# Mutating a nanobody against a halobacterial DUF2267 protein

A glutamate projects from one end of a helical patch otherwise rich in glycine and alanine. This patch is the site approached by the nanobody, on a DUF2267 domain-containing protein from Halobacteria (the sequence may represent one domain). All structures and binding outcomes described here are computed, and none comes from an assay.

Target sequence: MDYDTFVGEVQNRARLPSREDALRATRITLEPLGRRVDEGVAGNLAAQLPEEIGRFLAEDDATESFEWDGFVDRVVEAGEYGPEDDRGEAVHHARVVLDVVDDAVTTGAIEDLRDQIAPADDWNELFALVDQEEKPVEGEQRSE

Starting nanobody: EVQLVESGGGLVQAGGSLRLSCVASGIDLEDSFMAWYRQPPGNERDWVATIYDDITEYADSVKGRFTVSRDNAKNTLYLQMNSLEPEDTATYYCWDYLNQIWGQGTLVTVSS

The predicted pose of the binder on its target:
Amino acid sequence: MDYDTFVGEVQNRARLPSREDALRATRITLEPLGRRVDEGVAGNLAAQLPEEIGRFLAEDDATESFEWDGFVDRVVEAGEYGPEDDRGEAVHHARVVLDVVDDAVTTGAIEDLRDQIAPADDWNELFALVDQEEKPVEGEQRSE
Amino acid sequence: EVQLVESGGGLVQAGGSLRLSCVASGIDLEDSFMAWYRQPPGNERDWVATIYDDITEYADSVKGRFTVSRDNAKNTLYLQMNSLEPEDTATYYCWDYLNQIWGQGTLVTVSS
Repeated sequence: MDYDTFVGEVQNRARLPSREDALRATRITLEPLGRRVDEGVAGNLAAQLPEEIGRFLAEDDATESFEWDGFVDRVVEAGEYGPEDDRGEAVHHARVVLDVVDDAVTTGAIEDLRDQIAPADDWNELFALVDQEEKPVEGEQRSE
Repeated sequence: EVQLVESGGGLVQAGGSLRLSCVASGIDLEDSFMAWYRQPPGNERDWVATIYDDITEYADSVKGRFTVSRDNAKNTLYLQMNSLEPEDTATYYCWDYLNQIWGQGTLVTVSS
């Protein structure tokens, strides 16, 4: 998946008003994930994403130990969310970003990410759209 | 200064094999997340394989035909390419994740 397609899919699925907003949603989701997982998981995702997108995972090689609520806090803090749409909107955007990442990378890359974080209880929230019962066939174009 | 230098490309017949090398300086490959990419003529650069801590991943198009490995004593990354097809014709690059460094590339041409 190329850069323009990735950003366009995030914008479309999250119903964001601009490509800048879609890129911001992508950045604020992937940067804290890159700090939460080890280099092997982050690197393998980054290698399969467009270079401009994968770079967000490589922003810092230091790791942090936060769980789902700490992740959402980081997304909310980095985003431009209003008081009434803070956590719900942040979670929705993060889910959309992960859904587009799932389309862009191998199943093994997503499973490695999930295996590293999902043993902690609420991380399954991040994969809600990835885990949808009905998904488009892999390799088919879903948007124009 | 960090440098990656690929070599071992050339012309090969379909069904043949080649081994590419990527010699690194300025980094220690033993501790590095490394990848191979390829750029077919007139197309975008595609991910081929990754290696980190002896864990490897492959693109579906090369799985079972290509093998990534490294020799830590020579600080060299390898890509063994077997059962080559004309569609494998590309410039092959090695990549270091942490430093975001590319090699210069080595051309592989597979004739039918």

Residues are numbered sequentially along each chain, without an antibody numbering scheme, and all mutations are in the binder. The glutamate is target E39, initially contacted by binder F33, Y52, Y97 and L98. Further along the helix, binder T50 hydrogen-bonds to target N44, while binder Y37, W47 and W95 surround target A47. Each variant is built on the working design, meaning the best so far, and compared with it.

## Variant 1: Y52F, I55L, L98R

The predicted effect of Y52F, I55L and L98R on binding is about neutral. In CDR3, R98 turns a nonpolar contact with target E39 into a salt bridge, and nearby binder Q100 comes to rest against target R55. In CDR2, F52 covers target E39 and G40 as the tyrosine did, while neither residue at position 55 makes a lasting contact. The new contacts bring no net gain, so the starting nanobody remains the working design.

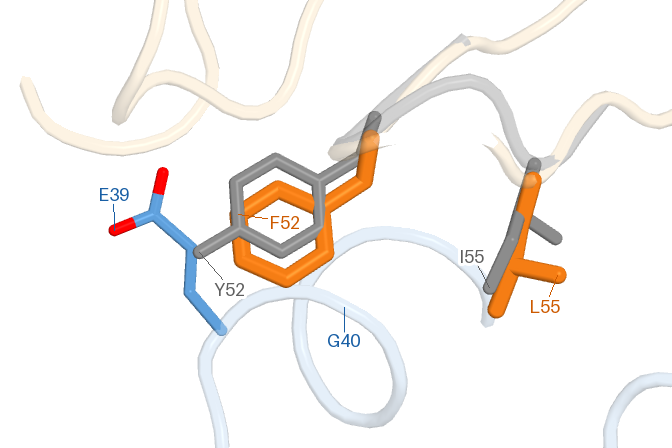
Y52F and I55L near target E39 and G40, with old side chains in gray, new ones in orange and target residues in blue. In every panel, a dashed line is a polar contact in that particular model; the text counts only contacts that most of the models share.

## Variant 2: Y52F, L98R

Y52F and L98R may make the binder more potent, according to the prediction. F52 retains its contacts without the hydroxyl, and R98 again pairs with target E39. An arginine plausibly suits this carboxylate better than a leucine, although neither mutation is tested alone. The contacts do not explain why omitting I55L helps. This variant becomes the working design.

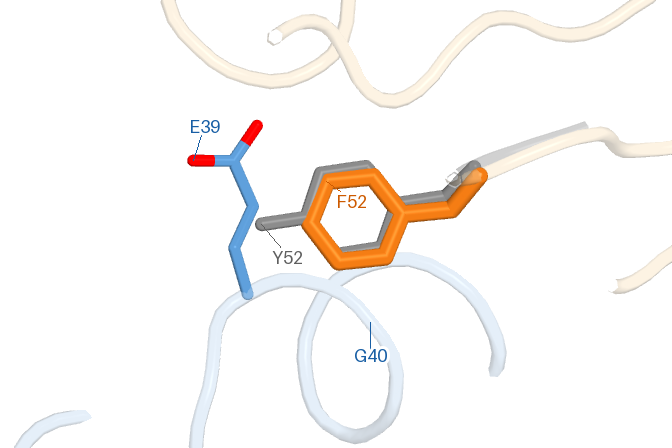
Y52F beside target E39 and G40.

## Variant 3: T50K, Q100Y

Here T50K and Q100Y are examined, and predicted binding is greatly diminished. No reliable complex is obtained. In the working design, T50 of CDR2 hydrogen-bonds to target N44, whereas Q100 of CDR3 only grazes target R55 and A58. A long, charged lysine may not fit in place of the threonine, but the tyrosine could also contribute. Both are discarded.

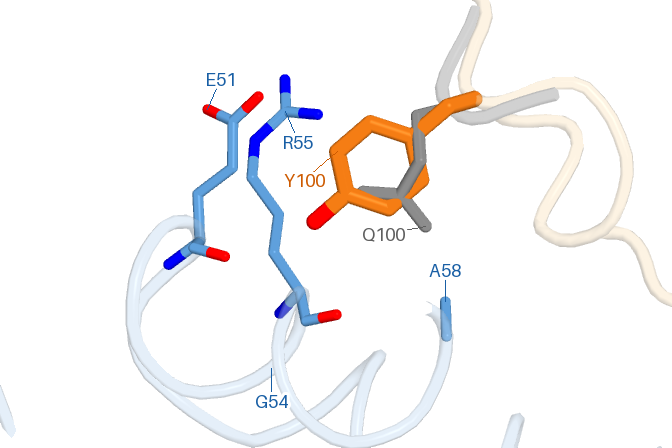
Q100Y laid onto the earlier design's pose, with target E51, G54, R55 and A58.

## Variant 4: T50V, E57Y

Against the working design, T50V with E57Y is predicted to lose on binding. Valine resembles threonine in shape but lacks the hydroxyl, so the hydrogen bond to target N44 gives way to a faint contact with target A47. Y57 removes a negative charge from beside target D112, yet only brushes that residue and N44. Binder W47 also loses contact with target A47. Relief of the repulsion apparently does not cover these losses, and the pair is dropped.

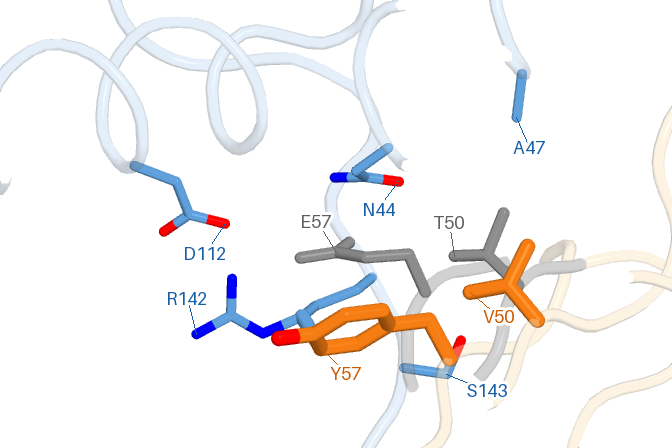
E57Y and T50V with target N44, A47, D112, R142 and S143.

## Variant 5: S32N, F33N, W95M

Combining S32N, F33N and W95M gives a large loss of predicted affinity, and the binder can no longer be placed with confidence. In CDR1, S32 is marginal to the interface, but F33 spans target E39, G40, G43 and N44 and makes a backbone hydrogen bond to E39. W95 of CDR3 covers target A46 and A47. Glycine and alanine leave a flat surface suited to rings, so removing both aromatics is the probable cause. The working design is retained.

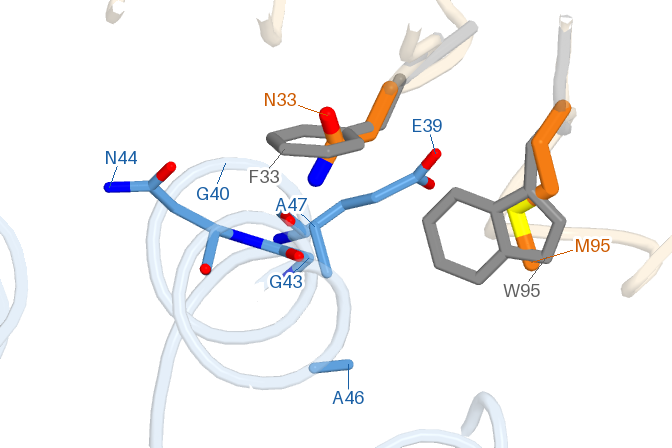
F33N and W95M laid onto the earlier design's pose, along target E39, G40, G43, N44, A46 and A47.

## Variant 6: F52Y, Y97N

If F52Y and Y97N are made, the binder is expected to bind far worse. The prediction yields no dependable arrangement. F52Y merely restores a residue that the starting interface accommodates, so suspicion falls on Y97N. This CDR3 tyrosine lies across target E39, A42, G43, A46 and A58 and hydrogen-bonds to the backbone of target L57, a span too wide for asparagine. Neither mutation is kept.

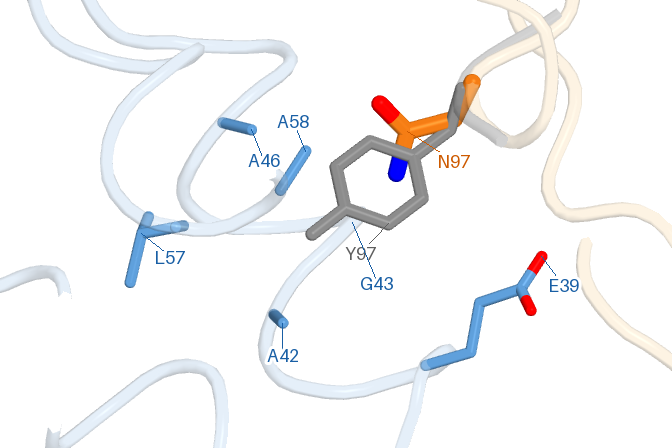
Y97N laid onto the earlier design's pose, with target E39, A42, G43, A46, L57 and A58.

## Variant 7: F33R, R98K

The computed effect of F33R and R98K on binding is a severe reduction, with the docking left uncertain. Arginine at 33 puts a flexible, charged chain where a ring covered target G40 and G43. Lysine at 98 keeps the positive charge but lacks the guanidinium group that engaged target E39. Losing the ring seems the larger disturbance, though the two effects are not separated. The pair is set aside.

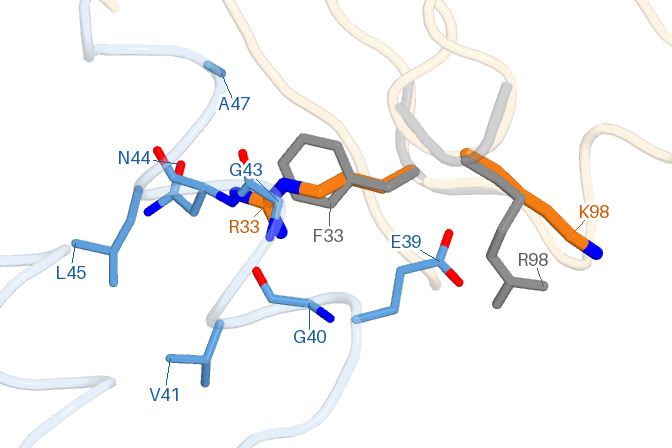
F33R and R98K laid onto the earlier design's pose, near target E39, G40, G43, N44 and A47.

## Variant 8: F52L, R98E

F52L and R98E may render the binder far less potent, as modelled, and no credible complex emerges. Charge reversal at 98 would replace the salt bridge to target E39 with repulsion. Leucine at 52 also offers less flat surface to target E39 and G40 than phenylalanine. The working design stands.

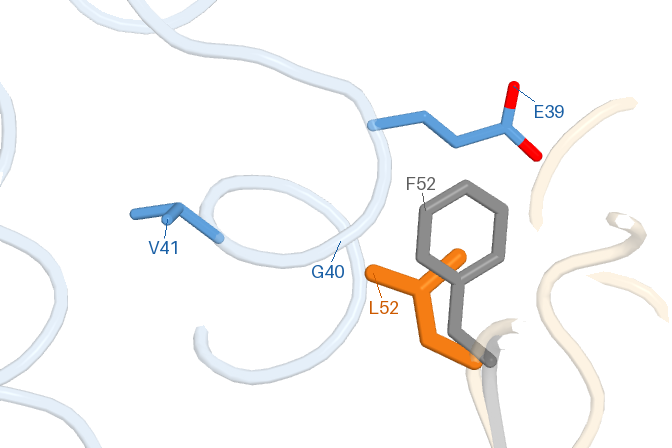
F52L laid onto the earlier design's pose, beside target E39, G40 and V41.

## Variant 9: F52M, Y97N

With F52M and Y97N, predicted binding is sharply diminished, and the binder's position is unresolved. Methionine replaces the ring over target E39 and G40, while asparagine again removes the broad contact of binder Y97. The same result with either tyrosine or methionine at 52 points toward the shared Y97N and reveals little about methionine itself. Both are rejected.

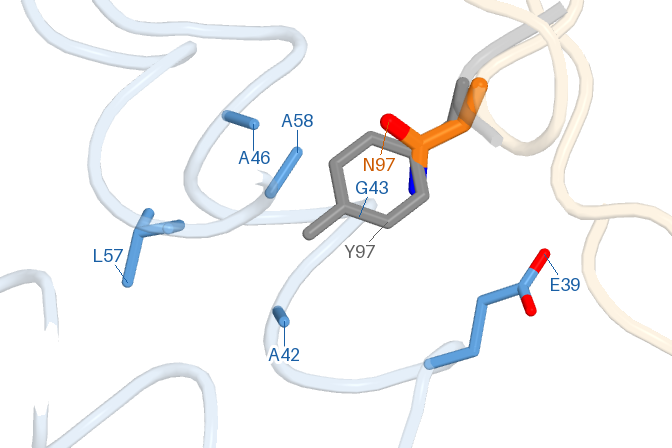
Y97N laid onto the earlier design's pose, facing target E39, A42, G43, A46, L57 and A58.

## Variant 10: D28T, D53K

In the prediction, D28T with D53K likely wins over the working design. Neither position 28 in CDR1 nor 53 in CDR2 contacts the target consistently, before or after. Binder W47 even loses its contact with target A47, and binder T50 its hydrogen bond to target N44, so contacts do not account for the gain. One possibility is that a less negative binder suits this acidic target at longer range. Both mutations enter the working design.

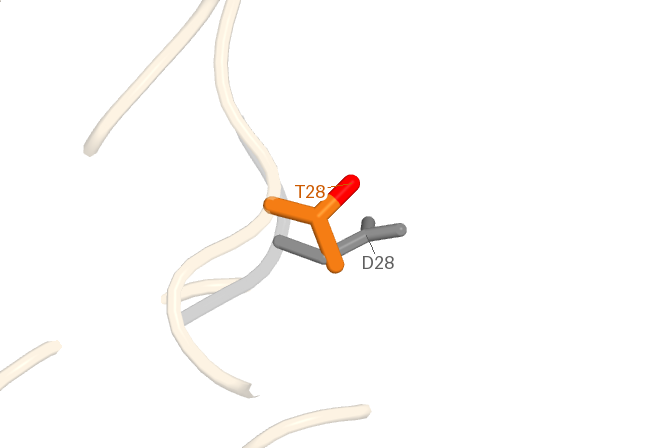
D28T, with no target residue close enough to be drawn.

## Variant 11: L29V, D31S

The CDR1 pair L29V and D31S brings a gain in predicted affinity. Position 29 stays clear of the target, and S31 skims target E39 just as the aspartate did. Removing a carboxylate from beside that glutamate may ease repulsion, and valine may alter how the loop settles, but the contacts show neither effect. Both are carried forward.

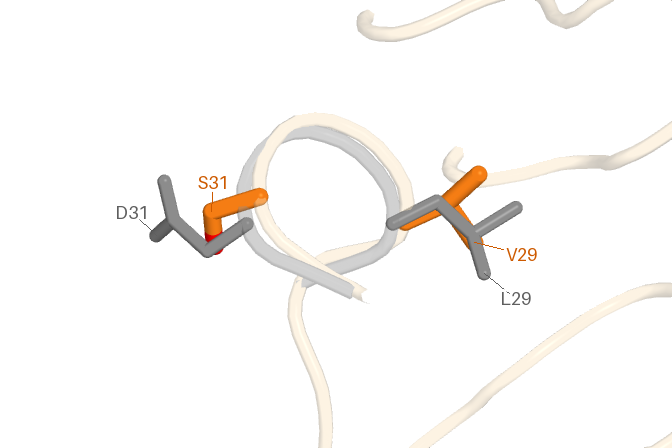
D31S and L29V, with no target residue near enough to appear.

## Variant 12: Y97D, Q100M

If Y97D and Q100M are introduced, the binder is predicted to bind worse, and it adopts a different pose. Y97 had covered the helical patch and hydrogen-bonded to the backbone of target L57 and A58, with Q100 against target R55 and A58. D97 instead forms salt bridges with target R24 and R27, close to the like charges of target E20 and E80. M100 lightly touches target E77, A78 and G79. The new ion pairs appear to be a poor substitute for the original interface, and the variant is not adopted.

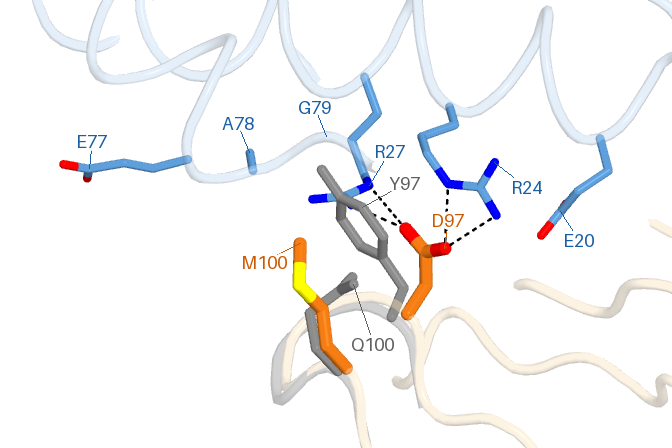
Y97D and Q100M, with the old binder laid onto the new pose, near target E20, R24, R27, E77, A78 and G79.

## Variant 13: Y97I, R98K

The effect of Y97I and R98K on predicted binding is a large reduction, leaving no trustworthy complex. Isoleucine is hydrophobic but has neither the flat face of tyrosine nor a hydroxyl to offer the target backbone. Lysine replaces an arginine that pairs with target E39 and, in this working design, also contacts target D61. Hydrophobicity alone may be insufficient at 97, although R98K confounds that reading. Neither is retained.

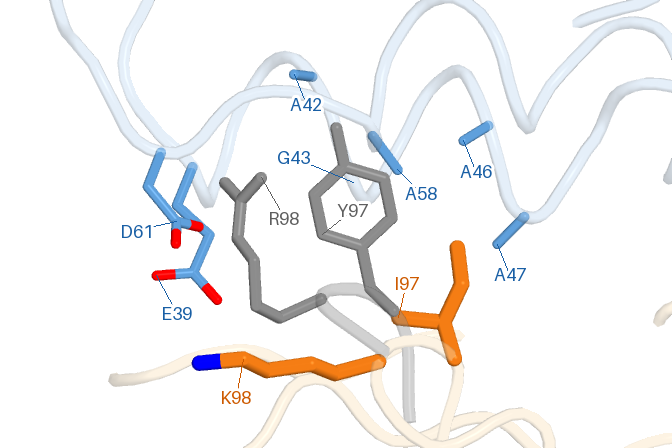
Y97I and R98K with target E39, A42, G43, A46, A47, A58 and D61.

## Variant 14: M34L, I55L, E57D

M34L, I55L and E57D may together make the binder more potent, by computation. L34 in CDR1 remains out of contact, like the methionine, but CDR2 engages more closely. E57 had sat near the like-charged target D112, whereas the shorter D57 hydrogen-bonds to target N44, Q48 and T106. L55 now rests on target G40 and N44, which it did not do in variant 1, suggesting that its fit depends on its neighbors.

Binder T50 regains its hydrogen bond to target N44, and binder W47 meets target T106. These gains seem to outweigh the contacts that binder W95, R98 and Q100 lose with target A46, D61 and A58, respectively. All three mutations join the working design.

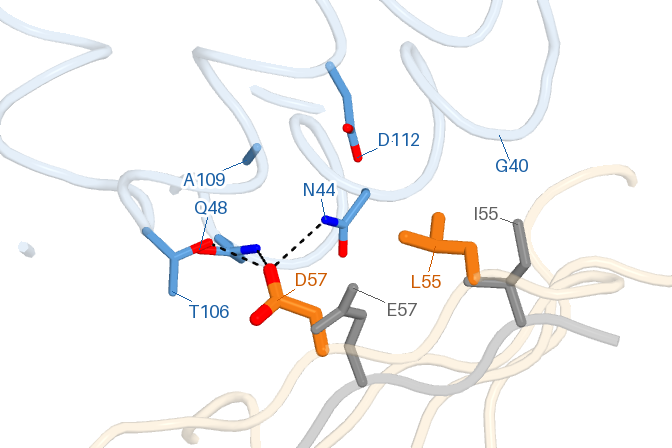
E57D and I55L with target G40, N44, Q48, T106, A109 and D112.

## Variant 15: D57E, Y97G

Here D57E and Y97G are examined, and modelled binding is much diminished, with no well-defined placement. Glutamate lengthens the side chain that bonds to target N44, Q48 and T106, while glycine removes the ring at 97 altogether. Earlier designs dock with E57, so Y97G is the likelier cause of the collapse. The working design is unchanged.

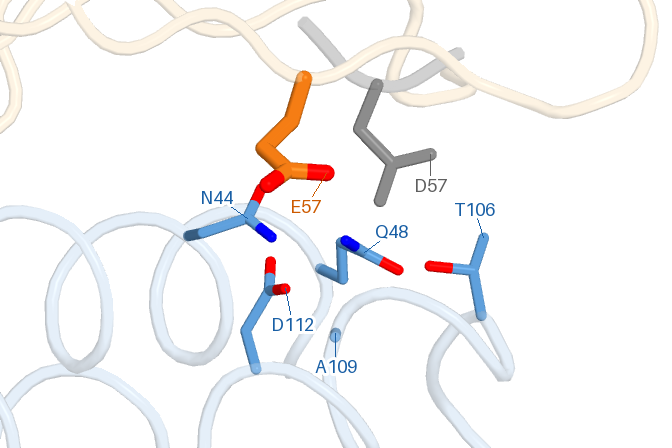
D57E with target N44, Q48, T106, A109 and D112.

## Variant 16: Y58D, R98N

Against the working design, Y58D with R98N is predicted to lose by a wide margin. N98 still reaches target E39, but through a hydrogen bond in place of the salt bridge. Position 58 in CDR2 grazes target T106 with either side chain. Binder D57 gains packing with target N44, while binder L55 loses target G40. The variant both removes a positive charge and adds a negative one, which plausibly disfavors an acidic partner. It is discarded.

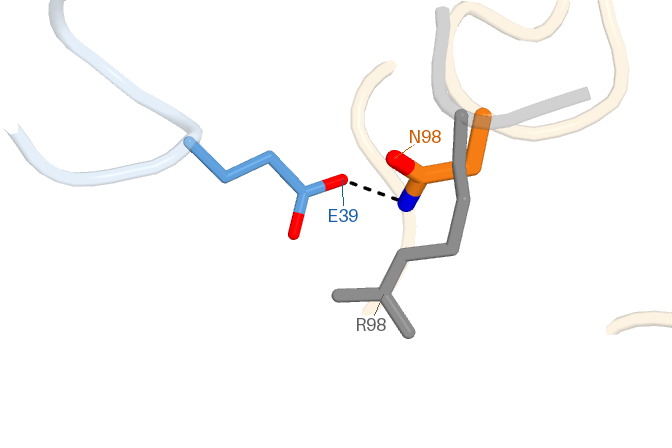
R98N beside target E39.

## Variant 17: F33N, T50Q

F33N with T50Q produces a steep loss of predicted affinity, and no convincing complex forms. Asparagine cannot cover target E39, G40, G43 and N44 as phenylalanine does. Glutamine can hydrogen-bond, but may be too long for the place where threonine meets target N44. Either could be responsible, and neither is kept.

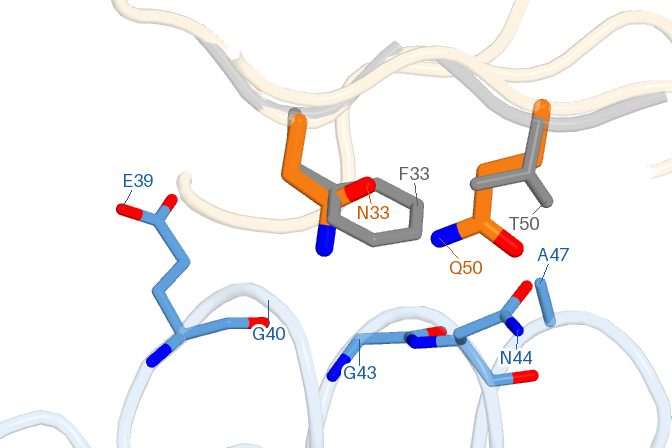
F33N and T50Q laid onto the earlier design's pose, with target E39, G40, G43, N44 and A47.

## Variant 18: L55M, D57L, Y97I

If L55M, D57L and Y97I are made, the binder is expected to bind far worse, and its orientation becomes uncertain. Leucine at 57 cannot supply the side-chain hydrogen bonds to target N44, Q48 and T106, and isoleucine again removes the ring and hydroxyl at 97. Methionine over target G40 and N44 is a milder change whose effect cannot be distinguished. None is adopted.

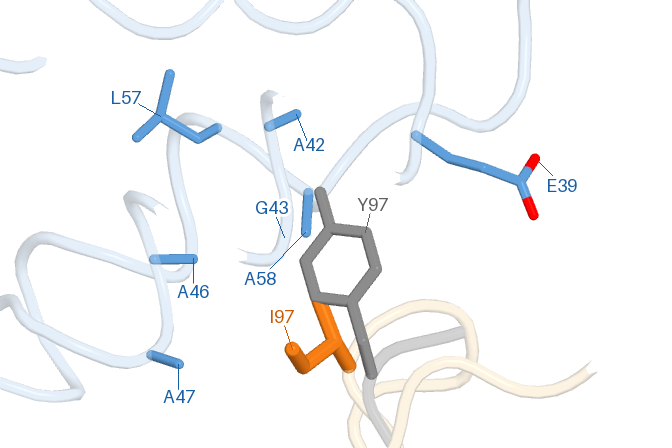
Y97I with target E39, A42, G43, A46, A47, L57 and A58.

## The final design and what the target favors

The best design overall is variant 14, which carries D28T, L29V, D31S, M34L, Y52F, D53K, I55L, E57D and L98R. It is predicted to bind far better than the starting nanobody, with a confidently modelled interface.

Final nanobody: EVQLVESGGGLVQAGGSLRLSCVASGITVESSFLAWYRQPPGNERDWVATIFKDLTDYADSVKGRFTVSRDNAKNTLYLQMNSLEPEDTATYYCWDYRNQIWGQGTLVTVSS

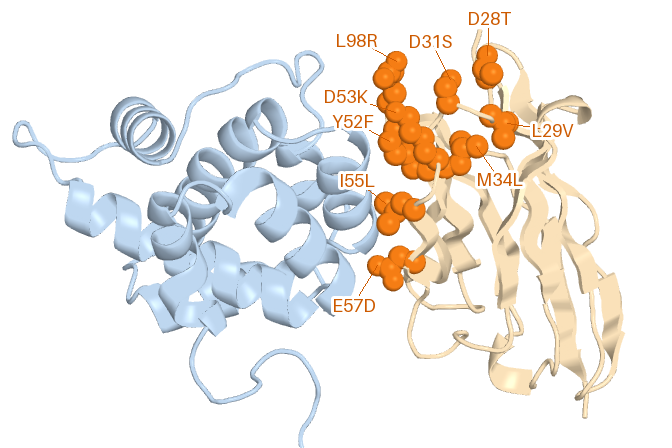
The whole final complex, with the target in pale blue, the binder in pale orange and side chains that differ from the start as orange spheres.

The predictions favor aromatic rings over the target's glycine- and alanine-rich helix. Binder F33 and F52 cover the region around target G40, binder Y37, W47 and W95 enclose target A47, and binder Y97 spans the helix while bonding to the backbone of target L57. Every variant that replaces F33 or Y97 fares worse, although each includes other mutations.

Around this core, the predictions favor arginine at binder position 98 opposite target E39, and short polar side chains at 50 and 57, where threonine and aspartate bond to target N44, the aspartate also reaching target Q48 and T106. Leucine at 55 fits alongside them. Fewer acidic residues at the binder's periphery also appear helpful. The changes to avoid are removing the central rings, lengthening position 50 or removing its hydroxyl, making position 57 hydrophobic, and losing or reversing the positive charge that faces target E39.